The starting design is a 90-residue minibinder that lays three helices against strands and loops of its target, Boletus edulis lectin.

Target: MTYTLPVAIVNDTEDALTVIEKTCWYYANGGAWTEDTGHKLTLTLGGSGTSGMLRIRASSGHIFSVIVGYHNYDFWCDAQVDLHDDDTAVKLHPEYYNGGRLSSQANPSIERKSSAGRTVKVHLQSLPCGIPPVIINYS

Starting design: NEEEDAALTRYFNSVADMKGGSDVALMIIEMLENQVRAYDESGEGNREDKERLLRAIQLALEVWEEKGSPEVRERARRLYAYGKRVLRRQ

Predicted structure:
Amino acid sequence: MTYTLPVAIVNDTEDALTVIEKTCWYYANGGAWTEDTGHKLTLTLGGSGTSGMLRIRASSGHIFSVIVGYHNYDFWCDAQVDLHDDDTAVKLHPEYYNGGRLSSQANPSIERKSSAGRTVKVHLQSLPCGIPPVIINYS
Amino acid sequence: NEEEDAALTRYFNSVADMKGGSDVALMIIEMLENQVRAYDESGEGNREDKERLLRAIQLALEVWEEKGSPEVRERARRLYAYGKRVLRRQ
Repeated sequence: MTYTLPVAIVNDTEDALTVIEKTCWYYANGGAWTEDTGHKLTLTLGGSGTSGMLRIRASSGHIFSVIVGYHNYDFWCDAQVDLHDDDTAVKLHPEYYNGGRLSSQANPSIERKSSAGRTVKVHLQSLPCGIPPVIINYS
Repeated sequence: NEEEDAALTRYFNSVADMKGGSDVALMIIEMLENQVRAYDESGEGNREDKERLLRAIQLALEVWEEKGSPEVRERARRLYAYGKRVLRRQ
């Protein structure tokens, strides 16, 4: 079963946000990002065990990641804040799988605070269509 | 059910209260409209699922009629009219 999730980046700060990396993790069924604008994207998940990650840079220099996936009939999410330049999504994404250091994450929503006091929040809300819109809030 | 309605109402209110919430509301309207269109084109779907979808659309309209931008209000009204036409079909 393929799921198509609209993704919105809601920026409540004076910083500019740029999506600097997009990755997908899947085994057989595939996944894809489509970017409509710098703040509105579409994530396609091809089945259980798939996820998509964004790495986002704020004009302040803060780098963070957001991941949304599908596992065992549930959508899940996570975020990481205070990333260094070499903490790429290519490196981080696999850490959620195959016993990686982040593999225990299973959040319906998540909020993380950066060392500088910014908040990254990911909110999933199921609608009667069964597909949650993804809201990424930076404040 | 009442728990689902309350959760949806809180969600639609939180969207209305965001900076840039109009863009998020329009995204949600498009998702709901796509599902109504899927029922419209297929002519299928069980009654309970259609009733839940129409109820969610009604709750979104109730919140955003009061708190939404002019564009959000117009789009929500059109979605509700379309939903009634398609989802109440015998």

The binder's Y11, M18 and V24 gather around target I135, while its M27 and M31 cover a patch formed by target P6, A8, I131 and P133. Binder Q35, L53 and A56 meet the target loop carrying P128 and C129.

Every structure and binding outcome here comes from computation rather than experiment. Each step is compared with the template, the best design so far.

## Step 1: A56→Y

Q: What does A56→Y do in helix 3?

A: Predicted binding is weaker. Alanine rests against target P128, whereas the tyrosine variant cannot be placed reliably. The ring may be too bulky here, and A56 stays.

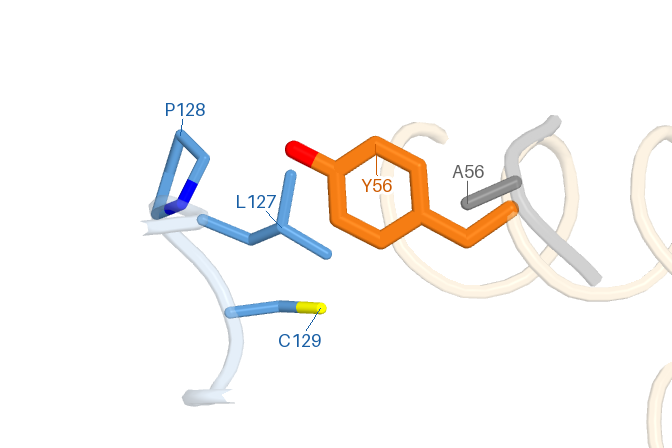
A56→Y near target L127, P128 and C129, with the old side chain gray, the new one orange and target residues blue. Throughout, dashed lines are the polar contacts of just the one model drawn; the text follows the consensus of the predictions, so the two can differ.

## Step 2: L53→E

Q: How does L53→E, a turn away, fare?

A: Predicted binding is about the same, so L53 remains. Glutamate trades leucine's contact with target P128 for C129. Helix 1 gains contacts while helix 2 loses some, perhaps balancing out.

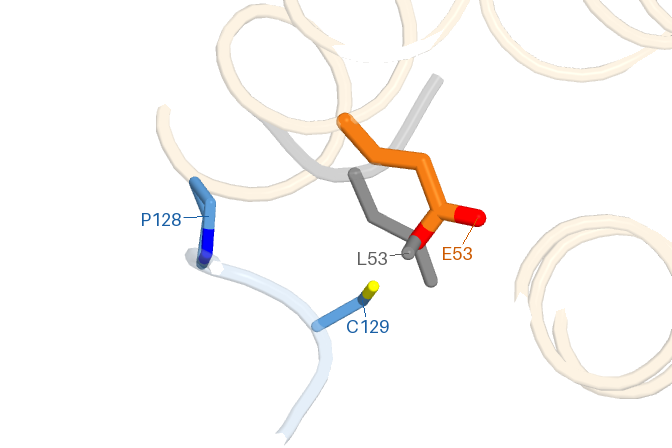
L53→E beside target P128 and C129.

## Step 3: A7→E

Q: What about A7→E in helix 1?

A: This design is predicted to bind far better and becomes the template. Alanine has no lasting target contact, but the longer glutamate hydrogen-bonds to target Q125. Pairing a carboxylate with that amide probably explains the gain.

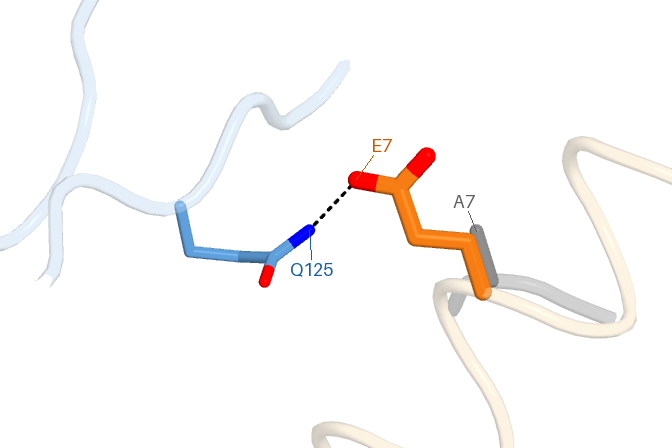
A7→E beside target Q125.

## Step 4: I28→L

Q: Does I28→L, which moves a branch point in helix 2, matter?

A: It is expected to hurt, so I28 stays. Isoleucine grazes target L127 and P133. Leucine settles onto P133, but binder F12 loses target L127, suggesting that the new shape disturbs neighboring packing.

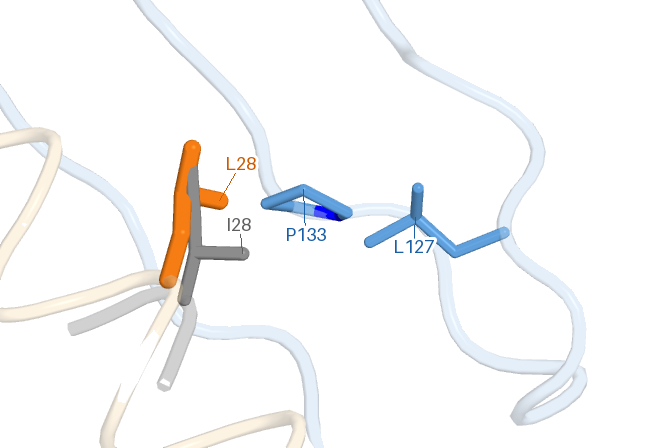
I28→L with target L127 and P133.

## Step 5: F12→L

Q: What follows from F12→L in helix 1?

A: Predicted binding is far weaker, and F12 is retained. Phenylalanine lies against target L127, while leucine leaves the binding arrangement uncertain. The ring may help support the binder's contact surface.

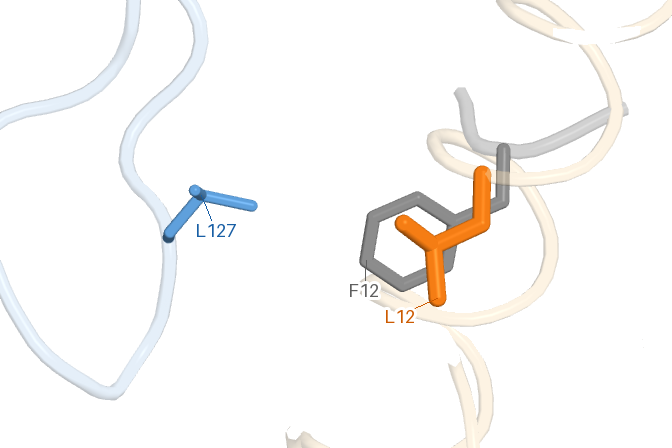
F12→L near target L127.

## Step 6: A56→G

Q: How does helix 3 take A56→G?

A: The substitution is computed to be strongly unfavorable and is dropped. Both this position and binder R52 lose target P128. Glycine lacks alanine's methyl group and can loosen helices, and either effect could contribute.

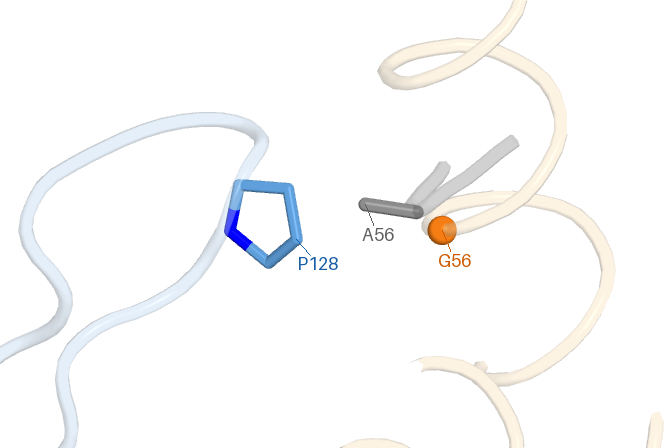
A56→G beside target P128.

## Step 7: Q35→A

Q: What happens when Q35→A shortens a helix 2 side chain?

A: Predicted binding hardly changes, and the template keeps Q35. Its contact with target C129 fades to a light touch, and binder F12 loses target L127. Glutamine seems to contribute little here.

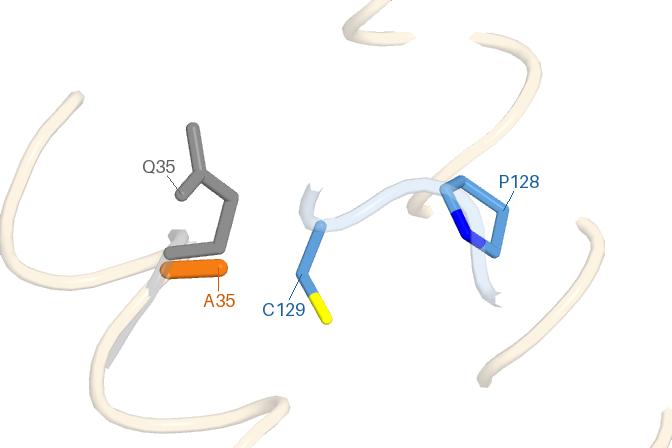
Q35→A near target P128 and C129.

## Step 8: F12→Y

Q: What does adding a hydroxyl with F12→Y do?

A: The design is predicted to bind far worse, so F12 stays. Tyrosine only skims target L127, where phenylalanine sits snugly. The polar hydroxyl may fit poorly in these nonpolar surroundings.

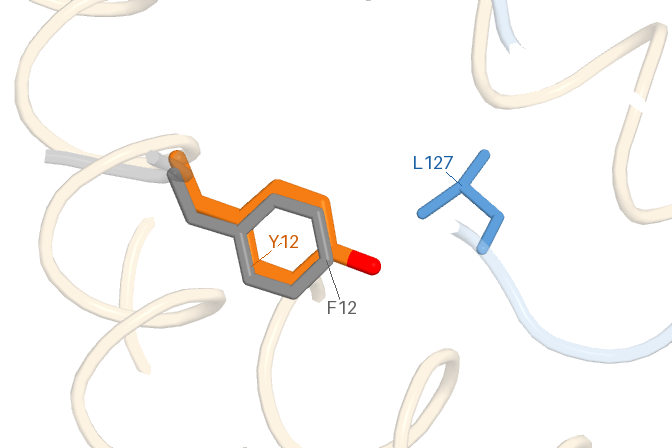
F12→Y beside target L127.

## Step 9: E7→K

Q: How does reversing a helix 1 charge with E7→K play out?

A: It is predicted to impair binding severely, and E7 remains. Lysine just reaches target Q125, and the hydrogen bond disappears. Its side chain, like alanine's, cannot accept a hydrogen bond, which may be what this position needs.

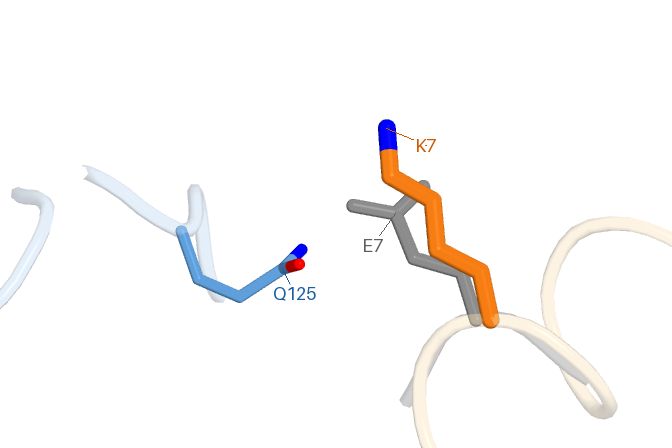
E7→K near target Q125.

## Step 10: M31→V

Q: What comes of M31→V in helix 2?

A: Predicted binding is stronger, and V31 joins the template. Valine keeps methionine's contacts with target P6 and I131 but gives up P133, and binder F12 loses target L127. A compact side chain may fit more easily, though the contacts alone don't explain the gain.

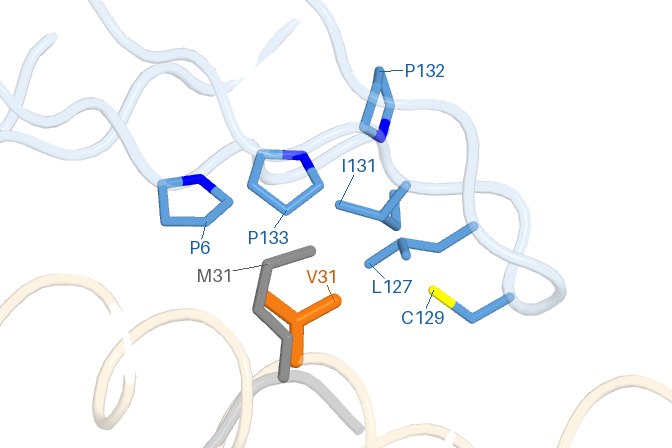
M31→V among target residues including P6, I131 and P133.

## Step 11: E4→L + Y11→F

Q: How does E4→L + Y11→F fare in helix 1?

A: Predicted binding stays about level, and neither substitution is kept. Position 4 makes no lasting target contact either way. Tyrosine spans target H123, Q125 and I135, but phenylalanine here holds only Q125. The binder also loses E7's hydrogen bond and the contacts of M18 and V24 with target I135. Why these losses cost so little is unclear.

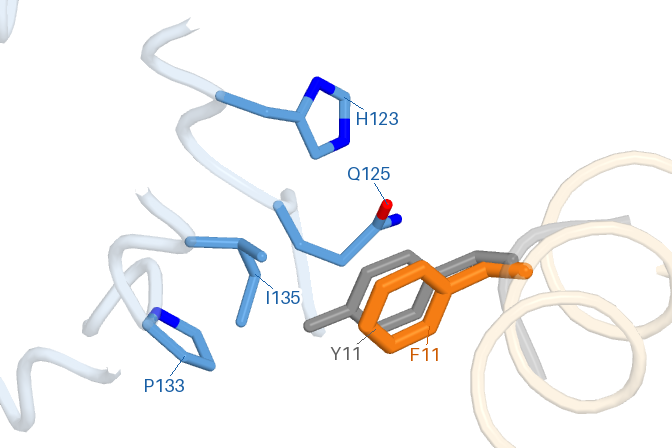
Y11→F with target H123, Q125, P133 and I135.

## Step 12: V31→F + R52→K

Q: What about V31→F + R52→K, in helices 2 and 3?

A: The pair is expected to hurt badly and is set aside. Lysine meets target P128 as arginine does, while phenylalanine leaves target P6 and spreads along C129 through P133. Binder L8 and Y11 gain contacts, but E7's hydrogen bond goes, M27 loses target P6, and A56 loses target P128. The ring may displace the binder, though neither substitution is tested alone.

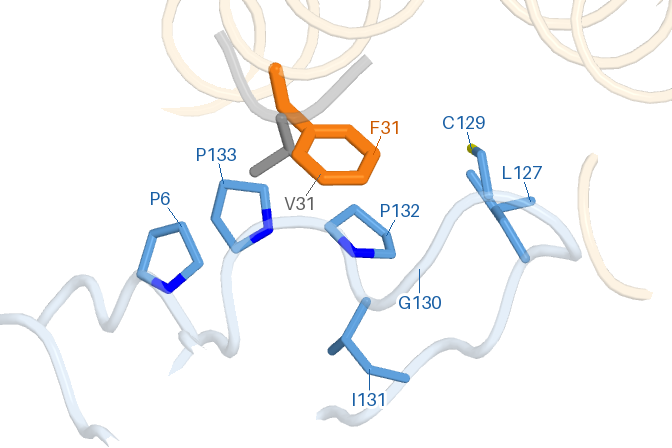
V31→F near target P6, L127 and C129 through P133.

## Step 13: M27→W + Q35→L

Q: What does M27→W + Q35→L do in helix 2?

A: Predicted binding is much weaker, so the template stands. Tryptophan extends methionine's footprint on target P6 and A8 to V7, K40 and P133, while leucine leaves target C129 and brushes L127 and I131. The binder loses E7's hydrogen bond and I28's contact with target P133, and V24 shifts from target I135 to V10. Crowding is plausible, but the two effects cannot be separated.

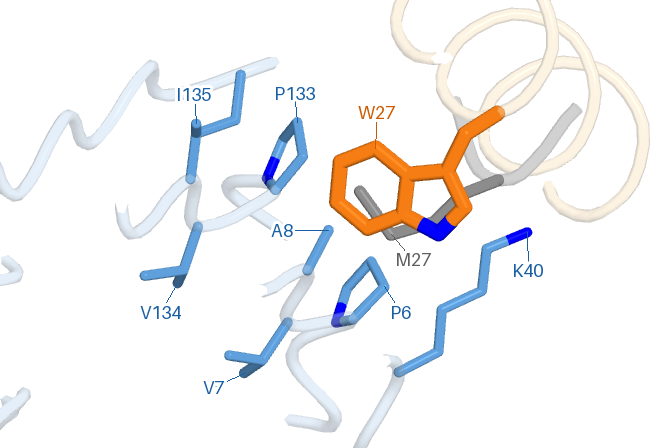
M27→W with target residues including P6, V7, A8, K40 and P133.

## Step 14: Y11→T

Q: What happens when Y11→T removes a ring from helix 1?

A: This is computed to be unfavorable and is not kept. Threonine hydrogen-bonds to target Q125 but gives up H123 and I135, and binder E7 loses its own bond to Q125. Binder K19 and M27 gain contacts as M18 and I28 lose some. A small polar group apparently cannot replace the ring's broad coverage.

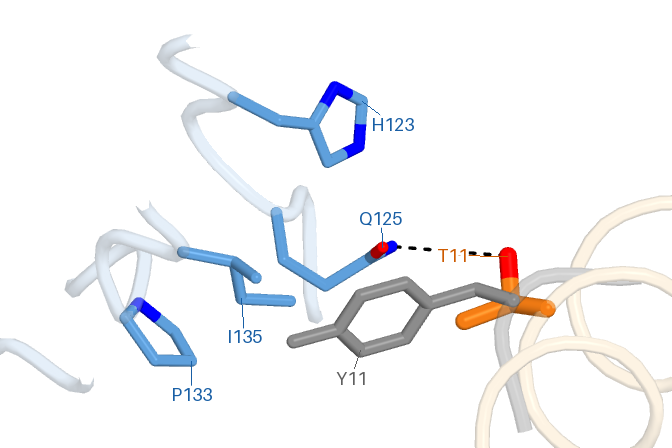
Y11→T with target H123, Q125, P133 and I135.

## Step 15: N46→E

Q: Does N46→E, in a binder loop, make a difference?

A: It is computed to be roughly neutral, and N46 stays. Neither residue steadily engages the target, which probably explains the result, although binder M27 picks up target V7.

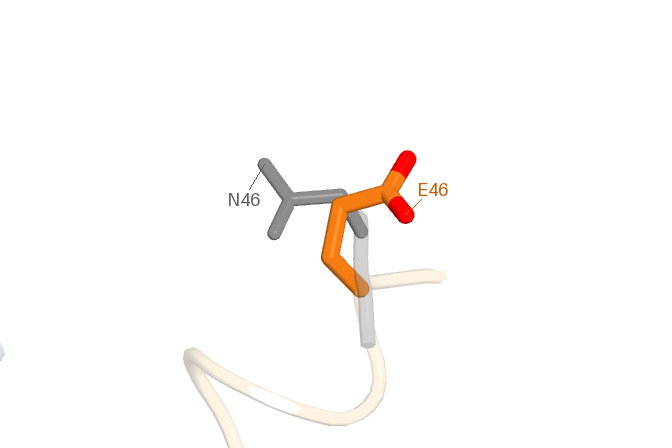
N46→E, with no target residue close enough to draw.

## Step 16: Y11→F + Q35→A

Q: How does Y11→F + Q35→A, across helices 1 and 2, turn out?

A: The pair is predicted to improve binding and enters the template. Phenylalanine keeps tyrosine's contacts with target H123, Q125 and I135, suggesting that the hydroxyl is dispensable. Alanine eases away from target C129, and binder V24 loses target I135. These contacts don't explain the gain, and with neither substitution tested alone on this template, neither gets sole credit.

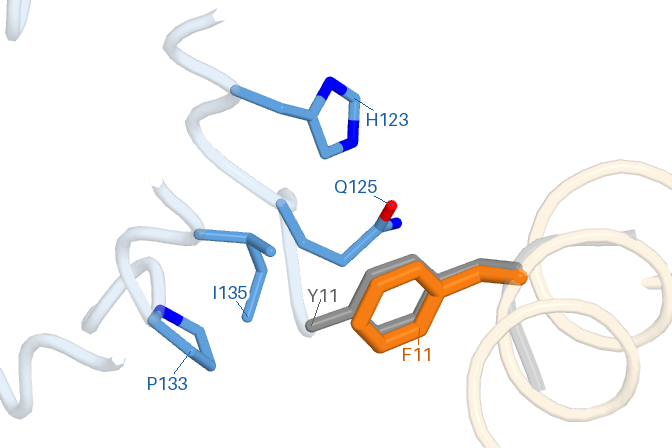
Y11→F beside target H123, Q125, P133 and I135.

## Step 17: L32→F

Q: What does L32→F bring to helix 2?

A: Predicted binding is essentially unchanged, so L32 remains. The larger ring lies against target L127, which leucine only grazes, but extra nonpolar contact there seems to offer no net benefit.

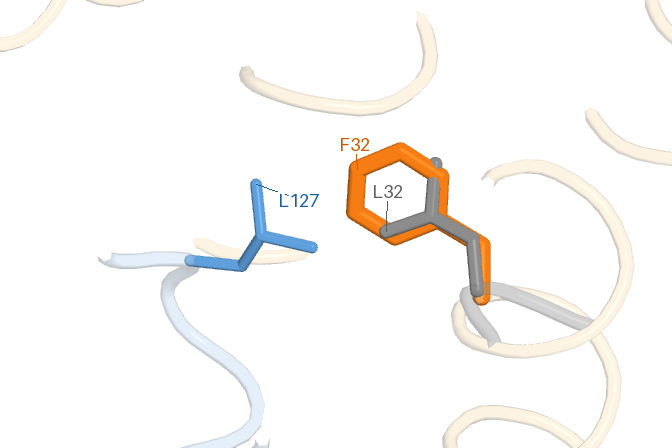
L32→F beside target L127.

## Step 18: M18→V

Q: How does M18→V fare in the loop after helix 1?

A: The variant is predicted to bind worse, and M18 stays. Methionine bridges target V10 and I135, whereas valine reaches only V10. A new hydrogen bond from binder D23 to target H39 apparently cannot make up for the shorter reach.

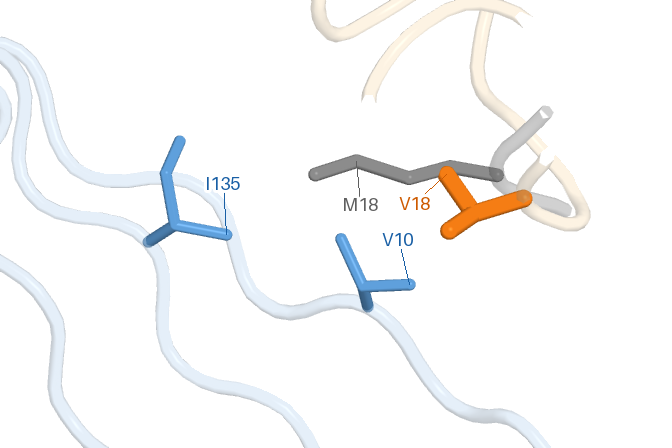
M18→V with target V10 and I135.

## What this target wants

The best design comes from step 16, carries A7→E + Y11→F + M31→V + Q35→A, and is predicted to bind far better than the start, with a confidently modelled interface.

Best design: NEEEDAELTRFFNSVADMKGGSDVALMIIEVLENAVRAYDESGEGNREDKERLLRAIQLALEVWEEKGSPEVRERARRLYAYGKRVLRRQ

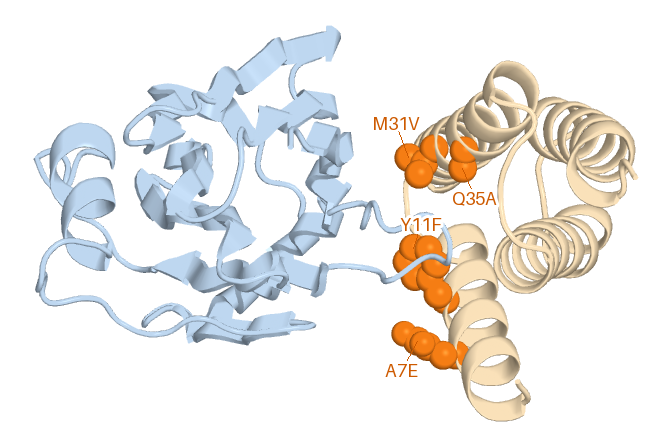
The whole complex, with the target pale blue, the binder pale orange and side chains that differ from the start as orange spheres.

The predictions favor a mostly nonpolar interface with a polar anchor, a glutamate at binder position 7 that hydrogen-bonds to target Q125. They also favor an aromatic ring at 11 across target H123, Q125 and I135, and a long nonpolar side chain at 18 reaching target V10 and I135. Phenylalanine at 12 is strongly preferred to leucine or tyrosine, even though its contact with target L127 does not persist.

In helix 2, the preferred arrangement puts M27 on target P6 and A8, I28 on target P133, and a compact V31 on target P6 and I131. In helix 3, R52 and a small A56 meet target P128.

The predictions argue against lysine at 7, threonine at 11, valine at 18, leucine at 28, and glycine or tyrosine at 56. Large rings at 27 and 31 also look risky, though each is tested only in a pair: both touch more of the target, yet predicted binding is far weaker.